Design review: a minibinder for ribosomal protein eS17

The target was small ribosomal subunit protein eS17 from the TACK group of archaea, possibly a single domain of it: MGRVKPRYVKSIAAKLLEAYPDKFTDSFDENKKIVAELADVGSKRVRNRIAGYITRLVKASKAKEKQEESTIATP

The starting design was a helical minibinder of 92 residues: MKSPDELLAEHARLNRQFRAGMKAGGDIDELIRIFDAMFERIAEIDLRKAIPQVEIQYEILSNPDEGFPPEHVEAMKERAEELLAEFRRRLQ

The two are predicted to dock like this:
Amino acid sequence: MGRVKPRYVKSIAAKLLEAYPDKFTDSFDENKKIVAELADVGSKRVRNRIAGYITRLVKASKAKEKQEESTIATP
Amino acid sequence: MKSPDELLAEHARLNRQFRAGMKAGGDIDELIRIFDAMFERIAEIDLRKAIPQVEIQYEILSNPDEGFPPEHVEAMKERAEELLAEFRRRLQ
């Protein structure tokens, strides 16, 4: 099977984000380049999926941080 | 004195050489030297980052879709395990 496996994408994304938490942003285009620098996975499709997963995690983390910040500032 | 950004750029260049050599079925001893050099660049930035980077390469080597020759995959997975043990010892 030559198809991209979700666990493979998630495993690599998690290791990259763990090792380089400050390098990744909420920009998919930036994260594509960063993933390419840190891990050569041989396929643009796989790289883009890793970068997309990382971007989604970063956006979720920022949304959670913003929600907590709003709660503190209002009451 | 090399900056973290320069070390990452060197890692990326070595990684491209490594991948190309693996796909070409190149000399295994040469590929081991490149592989070692890749992670030494990361270790110079931060030794704690070297372990996840070797683990990522182990997963890539284990992916049959990459099309690397089987004997090269076996040799480099063995080398990756040796590097992980070494880096873990250095972190103690």

The site ran along the target's helical residues Y8, S11, I12, K15, L16, E18 and A19, through Y20 and K23 in a loop, and across the stretch from E37 to G42. The binder met it mainly with helices 1 and 3. On helix 1, D5 and R19 formed salt bridges with target K23 and D40, with L8 and A12 packing in between. Helix 3 laid K49, P52, Q53, E55, I56, E59 and I60 along the site, and N63 in the following loop rested against target Y8. Every structure and binding outcome described here was computed, and none was measured.

Trial 1. R19→E, on helix 1, was predicted to be damaging. The arginine had formed a salt bridge with target D40, hydrogen-bonded to its backbone and lain against D40, V41 and G42. Glutamate kept only the V41 contact, and a new hydrogen bond from binder E66 to target Y8 did not compensate. Placing an acid beside D40 probably turned attraction into repulsion, so the starting design was kept.

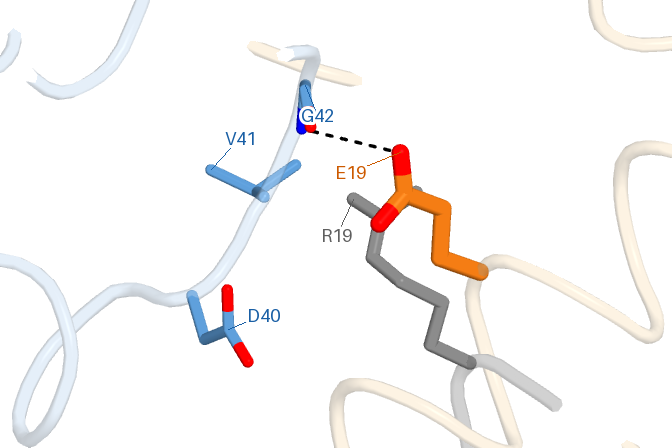
R19→E beside target D40, V41 and G42, with the old side chain in gray, the new one in orange and target residues in blue. Throughout, dashed lines are the polar contacts of just the one model drawn; the discussion ignores those that don't recur across predictions.

Trial 2. With I56→Q, in the middle of helix 3, predicted affinity decreased sharply. The isoleucine had sat against target I12, L16 and the hydrocarbon stem of K15. The variant could not be placed reliably on the target, so its contacts are unknown. A polar amide is likely a poor match for this nonpolar patch, which offers little to replace its hydrogen bonds with water.

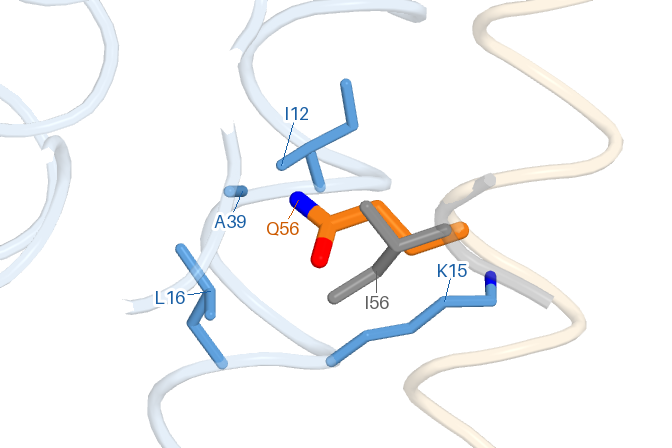
I56→Q, laid onto the earlier design's pose, with target I12, K15, L16 and A39.

Trial 3. I56→L, together with E66→Q in the loop after helix 3, was predicted to bind far more weakly. Again no dependable binding arrangement emerged. Binder E66 had only grazed target Y8, V41 and G42, which makes the central position 56 the likelier cause, although the changes were not separated. Leucine is as hydrophobic as isoleucine but branches farther from the backbone, so shape may matter here as well.

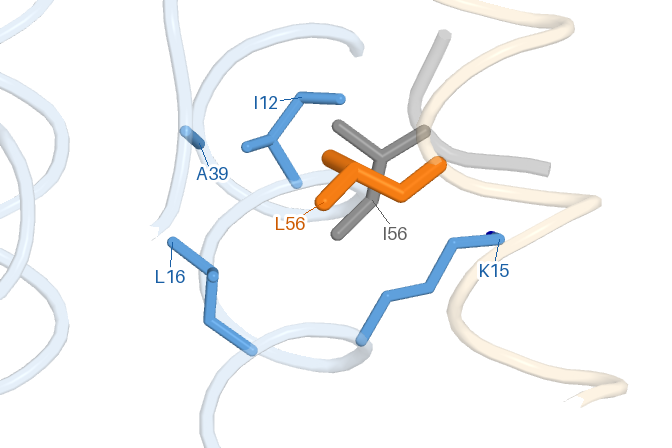
I56→L with target I12, K15, L16 and A39.

Trial 4. Predicted affinity was much lower for K49→E with E59→Q, both on helix 3. Binder K49 had hydrogen-bonded to the backbone of target A19 and leaned on Y20, while E59 had a hydrogen bond to target S11 and a salt bridge with K15. The model left the variant's position uncertain. Glutamate cannot donate a hydrogen bond to a backbone carbonyl, and glutamine cannot form a salt bridge, so either change could have contributed.

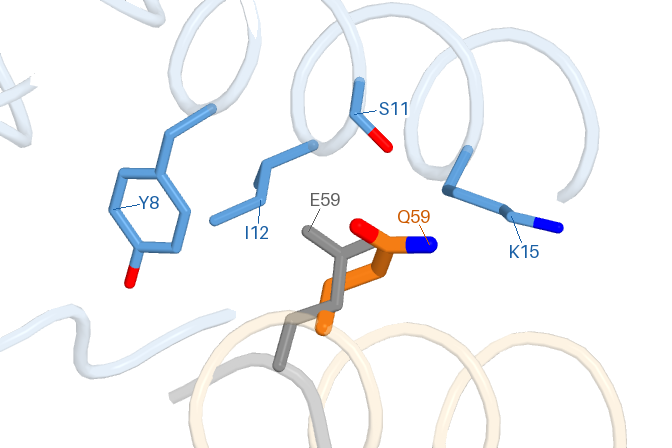
E59→Q with target Y8, S11, I12 and K15.

Trial 5. Q53→I, on helix 3, was predicted to be severely damaging. The glutamine had linked two parts of the site, hydrogen-bonding to target Y20 and to the backbone of L38 while also packing against Y20. Isoleucine preserved the packing but neither bond. This suggests that the position needs polar groups to satisfy the target's own, and that hydrophobic contact is no substitute.

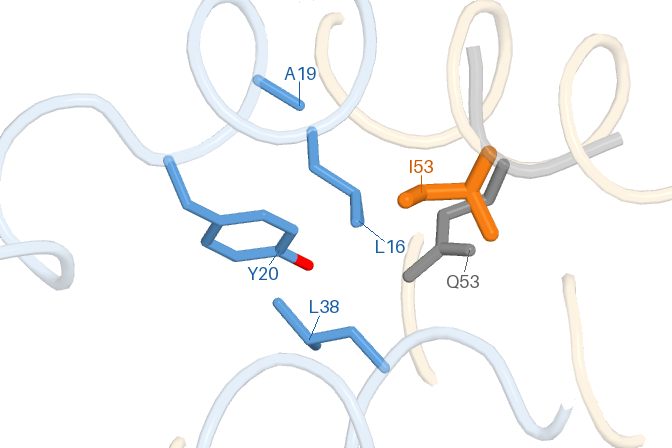
Q53→I with target L16, A19, Y20 and L38.

Trial 6. For L8→I, on helix 1, predicted affinity increased. The leucine had touched target K23 and L38, and isoleucine kept both while also reaching E37. Elsewhere, binder E66 gained a hydrogen bond to the backbone of target G42, and binder R19 lost contact with that glycine. Branching nearer the backbone seems to fit this surface better at no change in size. The variant became the best design so far.

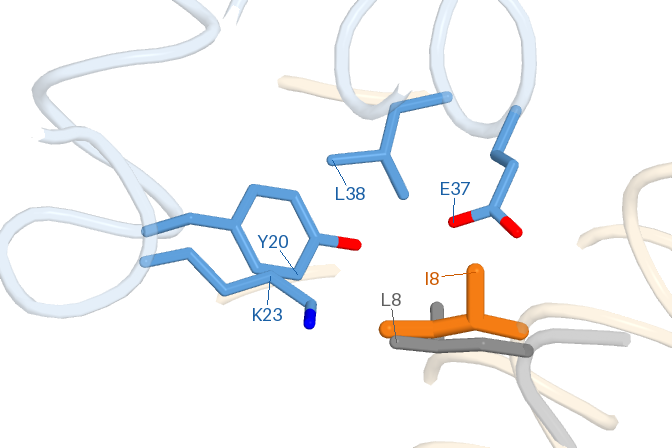
L8→I with target Y20, K23, E37 and L38.

Trial 7. P52→K and I56→V, both on helix 3, gave a design predicted to bind more tightly. Proline had touched only target A19, whereas lysine extended along K15, E18 and A19 and formed a salt bridge with E18. Valine held on to target I12, K15 and L16, giving up a contact that I56 had by then made with A39. Binder I8 also picked up target Y20. The new charge pair is a plausible source of the gain, and valine retains isoleucine's early branch, but neither change can be credited alone. Both were carried forward with I8 in the new best design so far.

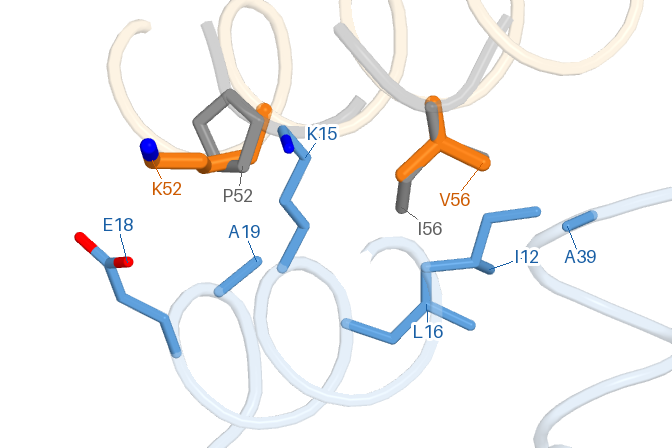
I56→V and P52→K with target I12, K15, L16, E18, A19 and A39.

Trial 8. Combining I42→L on helix 2 with K49→A on helix 3 led to a large decrease in predicted affinity. Binder residue 42 only brushed target Y20, before and after. Alanine at 49 still touched target A19 but lost the lysine's backbone hydrogen bond and its contact with Y20, and the salt bridge from binder R19 to target D40 also disappeared. These losses point toward position 49, though the leucine may have added to the damage.

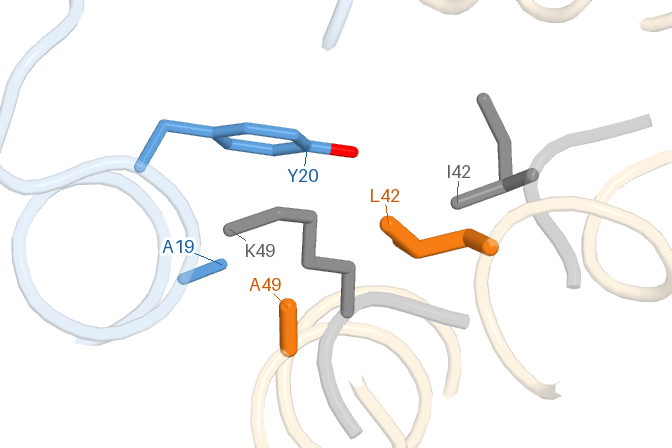
K49→A and I42→L with target A19 and Y20.

Trial 9. I8→L with N63→D, in the loop after helix 3, was predicted to bind more weakly. Leucine kept target Y20 and K23 but let go of E37 and L38, and binder R19 lost its salt bridge with D40. Aspartate gave up a hydrogen bond that N63 now made to target Y8, and both it and binder D65 paired with target K5. The reduced packing at position 8 agreed with trial 6 in favoring isoleucine.

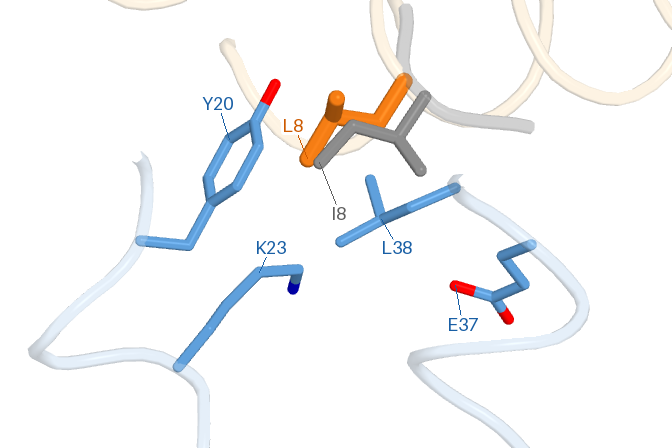
I8→L with target Y20, K23, E37 and L38.

Trial 10. Predicted affinity was lower when K49→A was paired with N63→D. The binder's loop again formed salt bridges with target K5 in place of the hydrogen bond to Y8. This time alanine touched both target A19 and Y20, but it could not bond to the A19 backbone, and binder I8 slipped off Y20. Packing alone at position 49 did not appear to be enough.

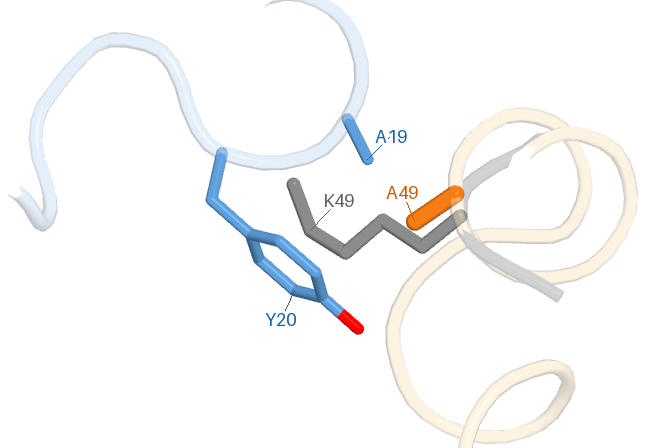
K49→A with target A19 and Y20.

Trial 11. E59→Y, on helix 3, was predicted to be damaging. The ring spread over target Y8, S11, I12 and K15, but the glutamate's hydrogen bond to S11 and salt bridge with K15 were gone. Binder E55 took up a salt bridge with K15, while binder K52 came close to that same positive charge. The wider contact apparently did not repay the loss of a well-placed acid.

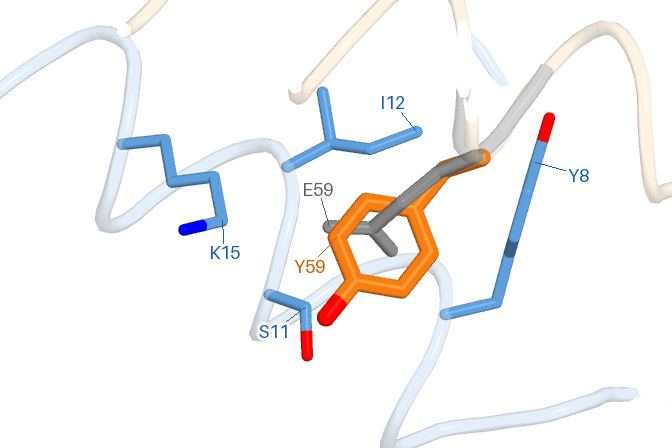
E59→Y with target Y8, S11, I12 and K15.

Trial 12. N63→D alone was predicted to be tolerated, with affinity about unchanged, and the best design so far was retained. Aspartate still rested on target Y8, exchanging the hydrogen bond for salt bridges from binder D63 and D65 to target K5. Charge pairs on a loop at the rim are probably weakened by water, making this an even trade. The result implicates I8→L in trial 9 and K49→A in trial 10 as the costly changes.

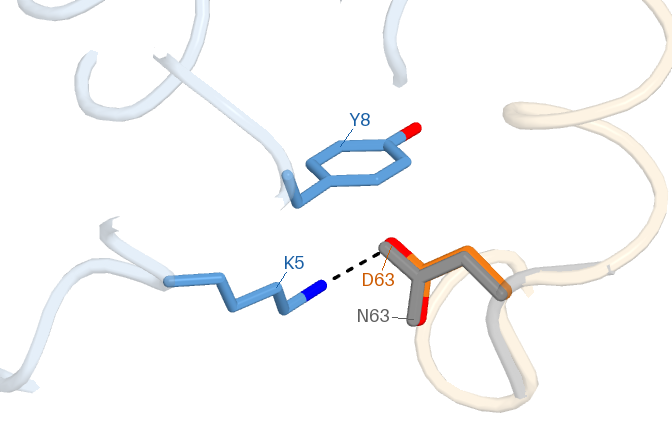
N63→D with target K5 and Y8.

Trial 13. With K49→V, predicted affinity fell steeply. Valine touched target Y20 but lost both the packing and the backbone hydrogen bond at A19, and binder V56 came away from target I12. This single change supported a specific need for lysine, whose long stem can lie against the tyrosine while its amine reaches the backbone. The loss at position 56 hints that helix 3 was also seated less well.

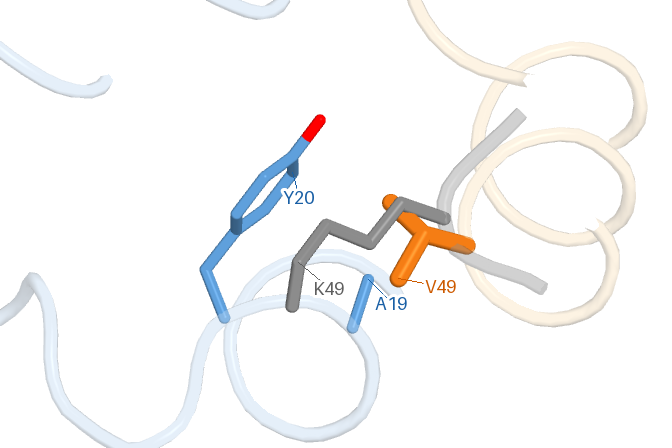
K49→V with target A19 and Y20.

Trial 14. F35→L on helix 2, made with K49→A, was predicted to bind more weakly. Neither residue at binder position 35 had a lasting contact with the target. As in trial 10, alanine stayed against target A19 and Y20 without the hydrogen bond, and binder I8 lost Y20. The repeated pattern suggests the missing lysine was responsible, although an effect of F35→L on the binder's fold cannot be excluded.

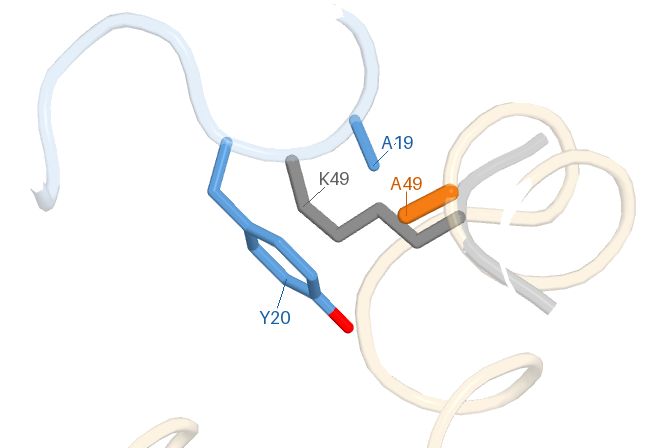
K49→A with target A19 and Y20.

Trial 15. R16→Q on helix 1 and E55→K on helix 3 were together predicted to be strongly damaging. Binder residue 16 remained at the fringe of target D40, and residue 55 still lay against target K15. Binder K52 lost its contact with K15 and N63 its hydrogen bond to target Y8, while E59 gained contact with Y8. A further positive charge beside K15 may have been repelled, and removing the arginine may have weakened attraction to D40. The contacts do not settle which mattered more.

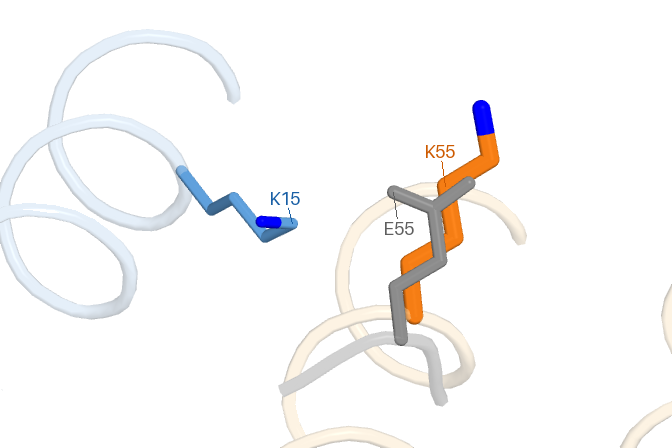
E55→K with target K15.

Trial 16. For I8→L with K52→P, which restored two starting residues, predicted affinity decreased. Leucine touched only target K23, and proline kept K15 and A19 but lost the packing and salt bridge at E18. The salt bridge from binder D5 to target K23 and the hydrogen bond from binder Q53 to target Y20 also went. Valine at 56 was thus not enough to sustain the predicted gain, though the cost cannot be divided between the two reversions.

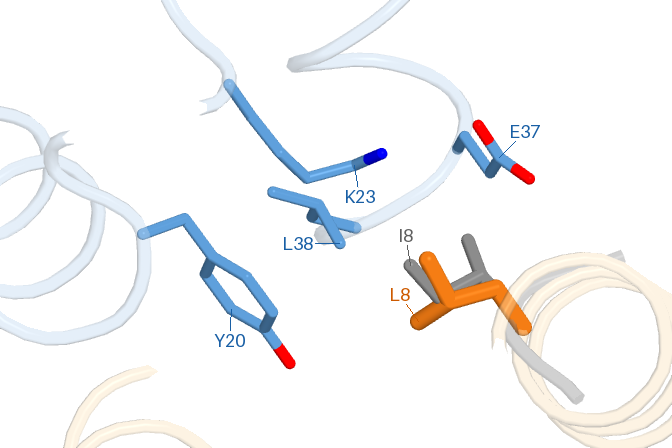
I8→L with target Y20, K23, E37 and L38.

The best design overall came from trial 7 and carried L8→I, P52→K and I56→V. Its interface was modelled with confidence, and it was predicted to bind far more tightly than the starting design.

The final sequence was: MKSPDELIAEHARLNRQFRAGMKAGGDIDELIRIFDAMFERIAEIDLRKAIKQVEVQYEILSNPDEGFPPEHVEAMKERAEELLAEFRRRLQ

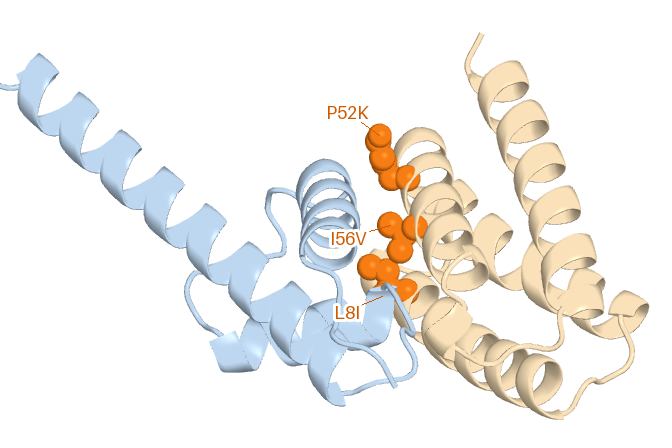
The whole final complex, with the target in pale blue, the binder in pale orange and the side chains that differ from the start as orange spheres.

Against this target, the predictions favor compact, early-branching hydrophobic side chains at two binder positions: isoleucine at 8, against target Y20, K23, E37 and L38, and valine or isoleucine at 56, against target I12, K15 and L16. Around them they favor specific polar partners. These are arginine at 19 for target D40, lysine at 49 for the A19 backbone, glutamine at 53 for Y20 and the L38 backbone, and glutamate at 59 for S11 and K15. Lysine at 52, facing target E18, and glutamate at 55, beside K15, also look worth keeping, though they were only varied alongside other changes. Position 63 accepted asparagine or aspartate. The predictions argue against placing like charges next to target D40 or, less certainly, K15, against trading the hydrogen bonds at 49, 53 or 59 for packing alone, and against glutamine at 56 or leucine at 8 and probably at 56.